A binder for this site has to cover exposed hydrophobic and aromatic side chains while accommodating the acidic groups among them, which are costly to bury without polar partners. The surface, built from strands, loops and a stretch of helix, belongs to a HicB-like antitoxin domain-containing protein from Pseudomonadota.

Target sequence: MLYPVAIEMGDDEHAYGIIFPDLPNCFSAGDTLDEALNNAHEAAEMYLEDLAERQIPPPQASNLERLQMDPEYHGWSWAIIDVNIEPYCSVQQPQRDER

The starting binder is a 126-residue nanobody (VHH): QVQLVETGGGLVQPGGSLRLSCTASGFTFDIFFERWVRQAPGKGLEWLSGIQVNSGITTYADSVKGRFTISRDNAKNTLYLQMNSLQPDDTAVYFCAAIAGKRRPGGGGYVFSEYWGQGTQVTVSS

The two are predicted to dock like this:
């Protein structure tokens, strides 16, 4: 699933901050944009795994153009993060036999 | 212990002004951005304004644009909301919220949390 991320741009003295509008409380940062985006991908996987343990399916991704029109995110930078959501779907896994 | 404390609420007549403050204390975390949110009686949370701490970029909901001004004193870790031209529909509990991160010991990125204050009551009435 392609999740949009809102980016607070950093510099030599400030980290890059990343927010997932569709994953409430999923945040990431890095000292470079590449590091921040890599950390964001890992944060999303951990977030979706936590949701799956609570039997909550992955949230739907919002349309990027709609998010860019949202006043809350005006002036933010954007990227798209492709997350494989299949492991985190709400269907009970037969691996529960992992007992 | 990280704490956010809102102050500056009160009773004001229509057309009046108030300045809210939100002071962050007891933190070892870097604050990345902050926002103001309100909850009117019997209603849900309404986002009002936000600020990126390092860049100073500010955002406003259409309902408050031109009347409210967000600002931050980074040296004091204090967020402000200047509210002008207040109307009865602005009556609510006003909250500040912050997203803060701490660099992991030994590297490997940041641990983030969202923090909320207890809120301050604003009442606009004749």
């Amino acid at each position: 699933m392609l999740y949009p991320v809102a980016i607070e741009m950093g510099d030599d003295e400030h980290a890059y901050g990343i927010i997932f509008p569709d994953l409430p409380n999923c945040f990431s940062a890095g000292d470079t944009l590449d590091e921040a985006l890599n950390n964001a991908h890992e944060a999303a996987e951990m977030y979706l795994e936590d949701l799956a343990e609570r039997q909550i399916p992955p949230p739907q991704a919002s349309n990027l153009e709609r998010l860019q029109m949202d006043p809350e995110y005006h002036g933010w930078s954007w990227a798209i993060i492709d997350v494989n959501i299949e492991p985190y779907c709400s269907v009970q896994q037969p691996q529960r036999d992992e007992r | 212990q990280v704490q956010l404390v809102e102050t500056g609420g009160g009773l004001v007549q229509p057309g009046g002004s108030l300045r809210l403050s939100c002071t962050a204390s007891g933190f070892t975390f870097d604050i990345f951005f902050e926002r103001w949110v309100r909850q009117a009686p019997g209603k849900g949370l309404e986002w009002l304004s936000g600020i990126q701490v390092n860049s100073g970029i500010t955002t406003y909901a259409d309902s408050v644009k031109g009347r409210f001004t967000i600002s931050r004193d980074n040296a004091k870790n204090t967020l402000y909301l200047q509210m002008n031209s207040l109307q009865p529909d602005d009556t609510a509990v006003y909250f500040c919220a912050a997203i803060a991160g701490k660099r992991r010991p030994g590297g490997g990125g940041y641990v983030f949390s969202e923090y909320w204050g207890q809120g301050t009551q604003v009442t606009v009435s004749s």

All structures and binding effects here come from computation, and confirming them would take experiments. Numbering runs sequentially along each chain rather than following an antibody scheme. Mutations are always in the binder, and each variant is built on and compared with the incumbent, the best design so far.

## Variant 1: N54R

Compared with the starting design, the binder carrying N54R shows a large loss of predicted affinity. N54, in CDR2, rests against target loop residue H14, but with arginine there the complex cannot be modeled reliably. A long cation may suit this loop poorly despite the acidic residues nearby.

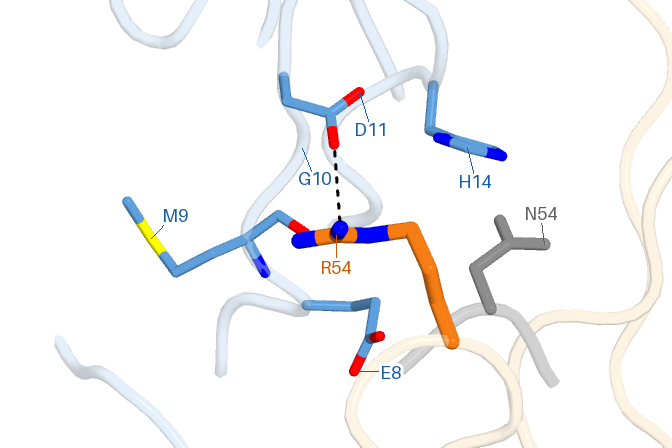
N54R near target E8, M9, G10, D11 and H14, with the old side chain gray, the new one orange and target residues blue. Throughout, dashed lines are the polar contacts of just the one model drawn; the text counts only contacts that most of the models share.

## Variant 2: N54R+I99L

The way I read the prediction, N54R+I99L is a major loss for binding. In CDR3, I99 normally meets target strand residue F27. Leucine keeps that position hydrophobic, but no dependable pose emerges, and N54R alone could account for the result.

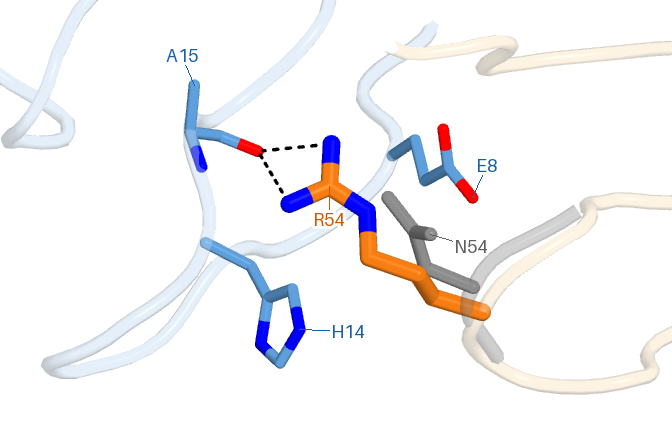
N54R beside target E8, H14 and A15.

## Variant 3: N54D+R103S+F112W

What is modeled here is N54D+R103S+F112W, and it appears to impair binding severely. Besides placing an acid next to target H14, it removes the charge behind R103's salt bridge to target D31 and enlarges the CDR3 ring lying on target F27, S28 and A29. The new geometry is uncertain, and any of these changes could be responsible.

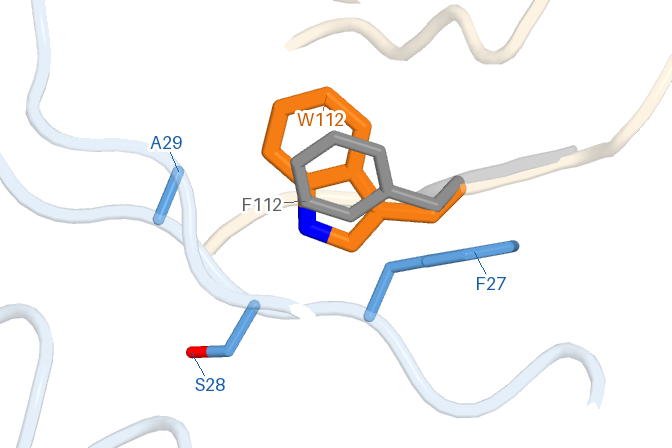
F112W, laid onto the earlier design's pose, with target F27, S28 and A29.

## Variant 4: S55R

Relative to the incumbent, the binder carrying S55R loses predicted affinity. S55 in CDR2 only grazes target E8. Arginine could in principle pair with that glutamate, but there is no trustworthy pose to support such a bridge.

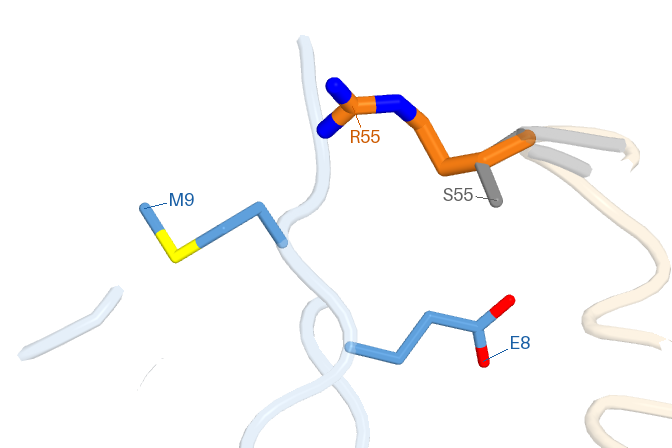
S55R near target E8 and M9.

## Variant 5: F33V+F112Y

As I see it, F33V+F112Y is a predicted loss for binding. F33 in CDR1 covers target I19 and W76, which valine may be too short to reach, while tyrosine adds a hydroxyl to the contact around target F27. The binder's placement is unresolved, and the two effects cannot be separated.

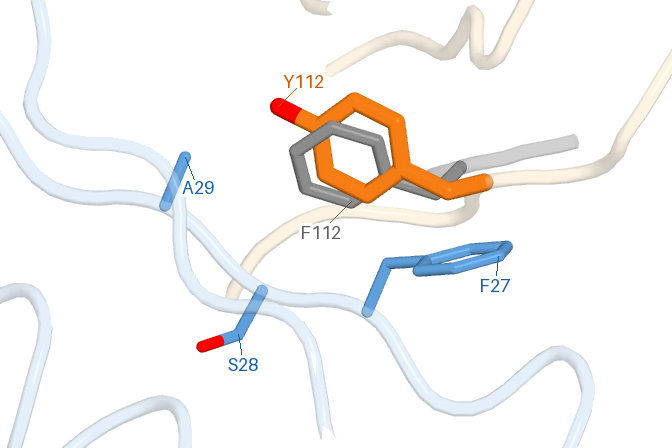
F112Y with target F27, S28 and A29.

## Variant 6: Q52R+S55R

The model in this case carries Q52R+S55R, which appears to weaken binding. Q52 in CDR2 lies against target E8 and W76, whereas the double mutant has no well-defined position. Simply adding positive charge near a carboxylate seems insufficient.

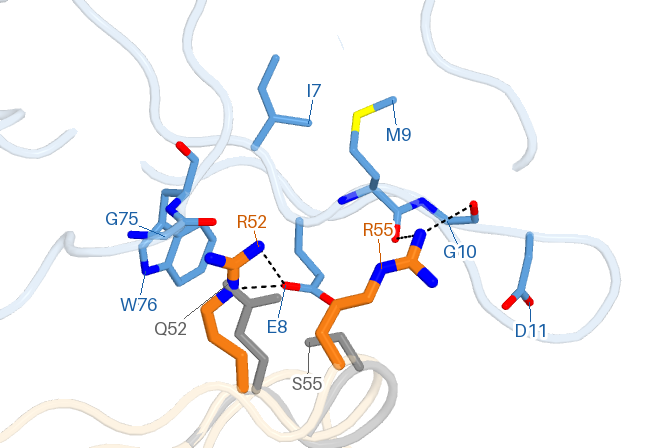
Q52R+S55R among target residues including E8, D11, G75 and W76.

## Variant 7: F33M+R35K

Against the incumbent, F33M+R35K shows a drop in computed affinity. In CDR1, a flexible chain replaces the ring on target I19 and W76, and lysine replaces an arginine that just brushes target E72. Both mutations are fairly conservative, and the structure is too uncertain to explain the drop.

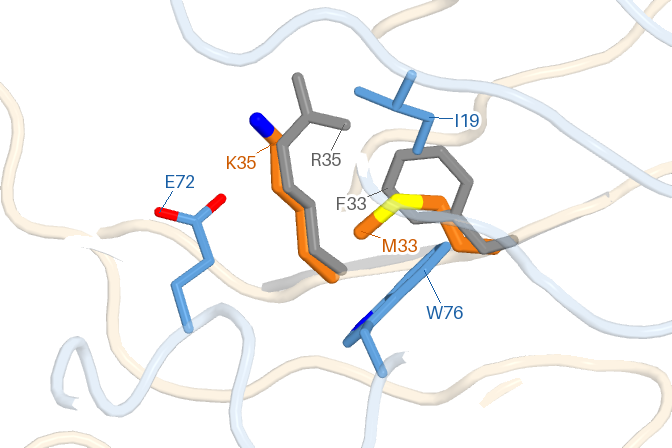
F33M+R35K with target I19, E72 and W76.

## Variant 8: F32P+N54V+Y110F

I read F32P+N54V+Y110F as a loss for modeled binding. In the incumbent, F32 of CDR1 and Y110 of CDR3 share target A15 and A29, with F32 also covering target G17 and N54 meeting target H14. Proline removes a ring and constrains the backbone, a plausible cost, but it is not tested alone and no reliable complex results.

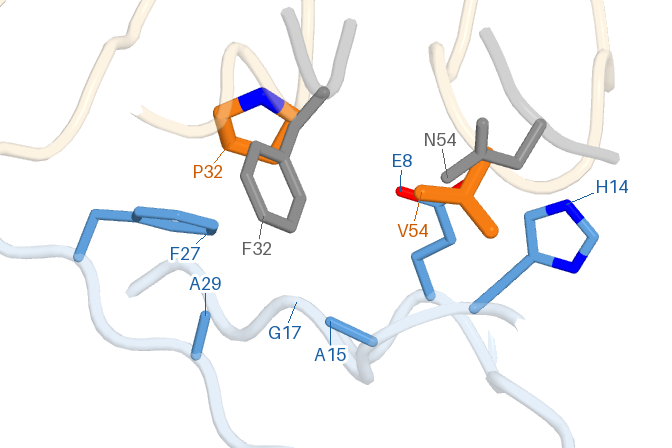
F32P and N54V with target E8, H14, A15, G17, F27 and A29.

## Variant 9: R35H+N54S+Y110F

Modeled next is R35H+N54S+Y110F, and it appears to damage binding badly. It shortens the side chains near target E72 and H14 and removes the hydroxyl from the ring on target A15 and A29. Without a credible pose, the cause stays open. The starting design remains the incumbent.

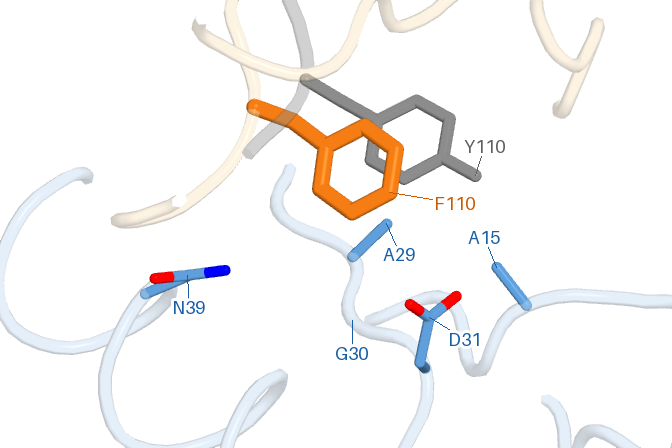
Y110F near target A15, A29, G30, D31 and N39.

## Variant 10: F33R

Compared with the incumbent, the binder carrying F33R shows a large gain in predicted affinity. Arginine gives up phenylalanine's contact with target W76, keeps target I19 and forms a salt bridge with target E72, while its backbone hydrogen bonds to target E8.

Arginine's hydrocarbon stem and charged tip seem suited to this mixed patch, although the backbone bond needs no particular side chain and may reflect removal of the ring. F33R is carried forward.

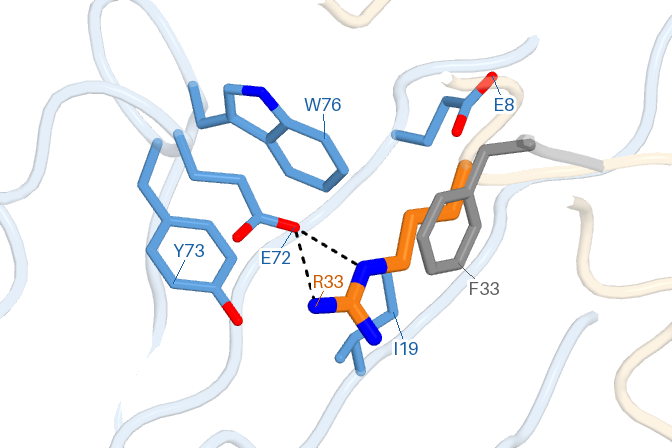
F33R with target E8, I19, E72, Y73 and W76.

## Variant 11: F32Y+R33F+I99V

To my eye, F32Y+R33F+I99V is a heavy predicted loss. Restoring F33 removes both the salt bridge to target E72 and this position's backbone bond to target E8. Y32 keeps target A15 and A29 but loses E8, Y16 and G17, while V99 still reaches target F27.

Binder N54 trades hydrogen bonds with target M9 and H14 for a backbone bond to E8, and binder T59 gains a bond to the target E72 backbone. Undoing F33R probably explains much of the decline, though the other mutations may contribute.

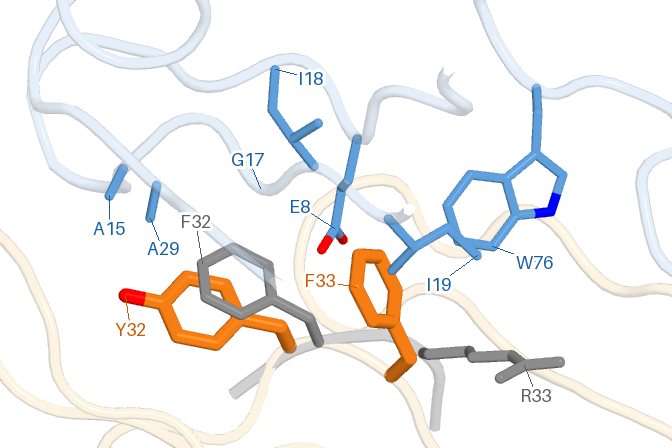
F32Y and R33F among target residues including E8, A15, I19, A29 and W76.

## Variant 12: F32V

Here F32V is modeled alone, and it appears to impair binding sharply. The incumbent's F32 spreads across target E8, A15, Y16, G17 and A29. Glycine and alanine offer a shallow surface that a broad ring probably fills better than valine, whose own contacts cannot be assigned with confidence.

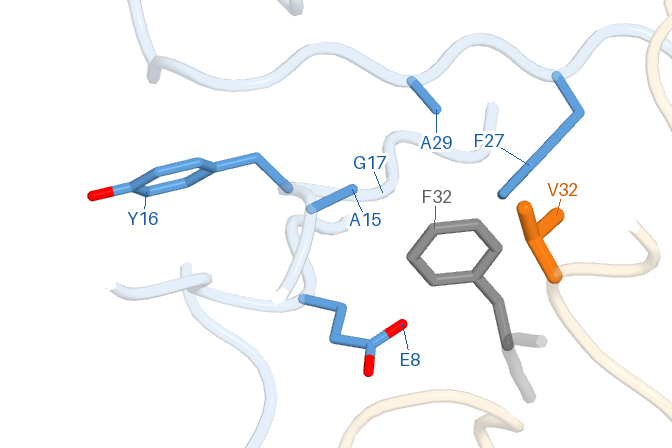
F32V with target E8, A15, Y16, G17, F27 and A29.

## Variant 13: F32T

Next to the incumbent, the binder carrying F32T shows a steep fall in predicted affinity. Threonine resembles valine in shape and likewise yields no settled pose. Since polar and nonpolar replacements both fare poorly, the missing ring over target G17 is the likely common cause.

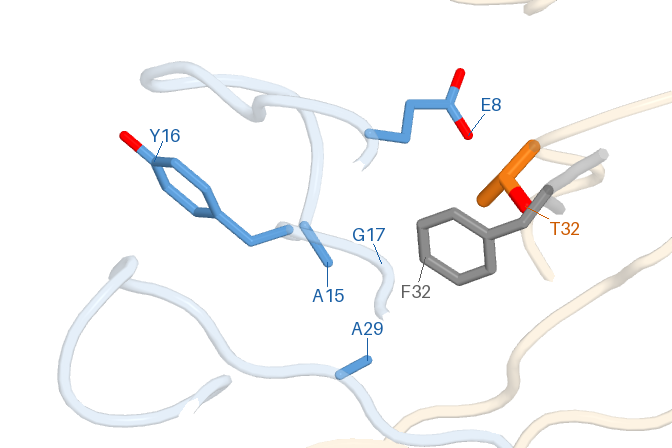
F32T with target E8, A15, Y16, G17 and A29.

## Variant 14: T59S+G109L

The way I see it, T59S+G109L is a gain for predicted binding. In CDR2, serine keeps threonine's contact with target H74 but lets go of target E72. In CDR3, leucine reaches target helix residue N39, where glycine had no consistent partner.

Elsewhere, binder Q52 gains a hydrogen bond to the target G75 backbone, R33 picks up target W76, and F32 exchanges target A15, Y16 and A29 for I18. The benefit could come from the helix contact or from this wider resettling, so neither mutation gets sole credit. Both are carried forward.

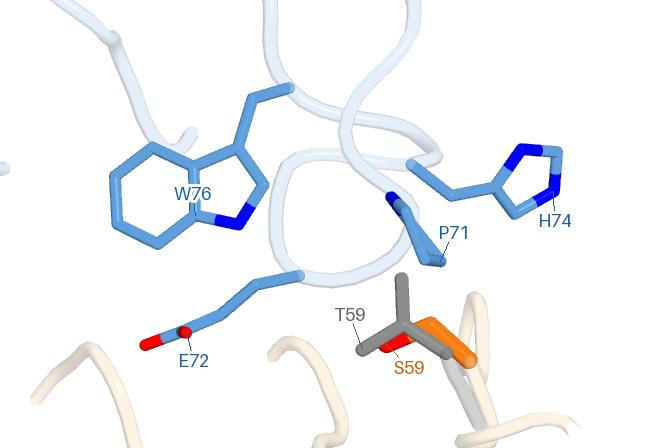
T59S beside target P71, E72, H74 and W76.

## Variant 15: R33G+N54M+Y110I

What is modeled in this case is R33G+N54M+Y110I, and it appears to enhance binding. G33 gives up the salt bridge to target E72 and the packing on target I19 and W76, yet retains the backbone bond to target E8. Binder F32 and I99 now touch target I19, perhaps using the vacated space.

M54 extends along the target loop, adding M9 and G10 to asparagine's D11 and H14. I110 holds target A29 but loses G30. Individual contributions are unknown, but the salt bridge is evidently dispensable in this combination. All three mutations join the incumbent.

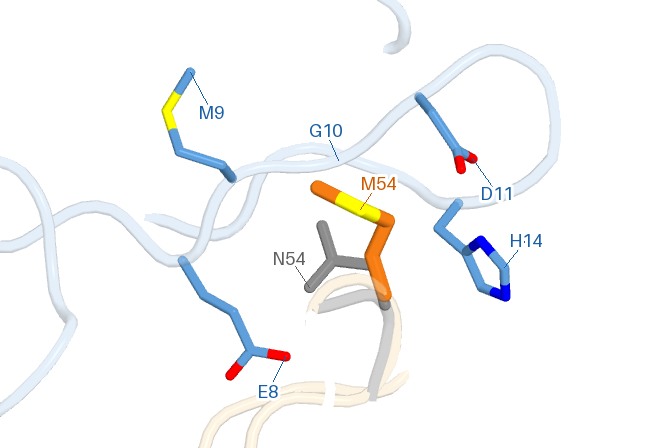
N54M with target E8, M9, G10, D11 and H14.

## Variant 16: Q52G+I110Y

In comparison to the incumbent, Q52G+I110Y shows a loss of computed affinity. Glycine lacks the amide that bonded to the target G75 backbone and hardly reaches target E8. Neighboring binder residue V53 also loses its backbone bond to that glutamate. Y110 meets target A29 just as isoleucine did, so Q52G is the likelier cause, although it is not isolated.

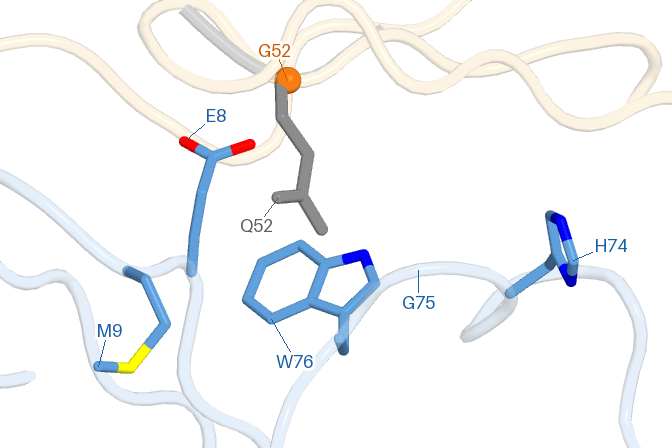
Q52G near target E8, M9, H74, G75 and W76.

## Variant 17: D30W+Q52H+R103K

My reading is that D30W+Q52H+R103K is a predicted loss for binding. In CDR1, W30 keeps target A15, adds A29, G30 and D31, and hydrogen bonds to D31. H52 lies against target E8, G75 and W76, bonding to W76 instead of the G75 backbone. K103 preserves the salt bridge to target D31 but loses arginine's packing on G30 and D31.

The contacts do not clearly explain the result, and the additions may simply be worth less than what they replace.

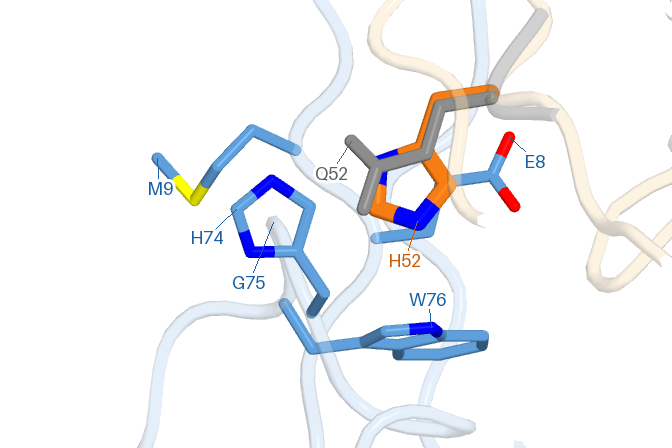
Q52H near target E8, M9, H74, G75 and W76.

## The resulting design

Variant 15 is the overall best, with predicted binding far stronger than the start's. Its net mutations are F33G+N54M+T59S+G109L+Y110I.

Final sequence: QVQLVETGGGLVQPGGSLRLSCTASGFTFDIFGERWVRQAPGKGLEWLSGIQVMSGITSYADSVKGRFTISRDNAKNTLYLQMNSLQPDDTAVYFCAAIAGKRRPGGGLIVFSEYWGQGTQVTVSS

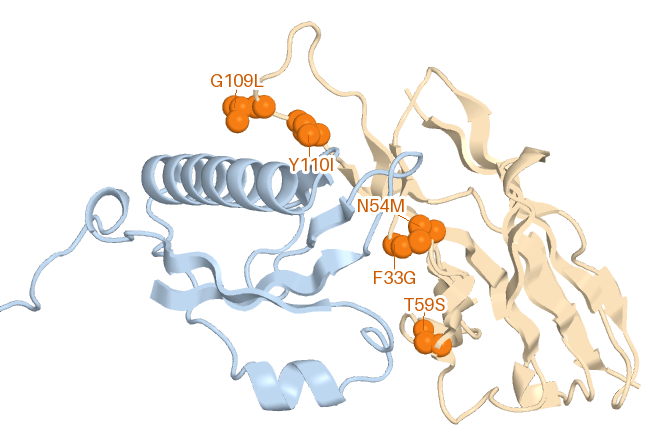
The whole final complex, with the target pale blue, the binder pale orange and side chains that differ from the start as orange spheres.

The predictions favor a hydrophobic center over the target's strands. Binder position 32 is best served by phenylalanine, which ends up on target E8, G17, I18, I19 and W76. Aliphatic I99 supports it on target I19 and F27, while I110 and F112 cover target A29. At the edges, the favored combinations put longer nonpolar side chains at 54, along the target loop from M9 to H14, and at 109, which in the final model meets target helix residues E42 and M46.

Around this center, the models favor precisely placed polar groups: the backbones of binder 33 and 53 bonded to target E8, glutamine at 52 bonded to the target G75 backbone, and arginine at 103 paired with target D31. Position 33 can be arginine or, in the final combination, glycine, both of which keep the backbone bond that phenylalanine lacks.

The predictions argue against small branched residues at 32, phenylalanine at 33, arginine at 54 or 55 and, less directly, replacing Q52. Neither extra positive charge nor a broader footprint is enough by itself to improve predicted binding on this acidic surface.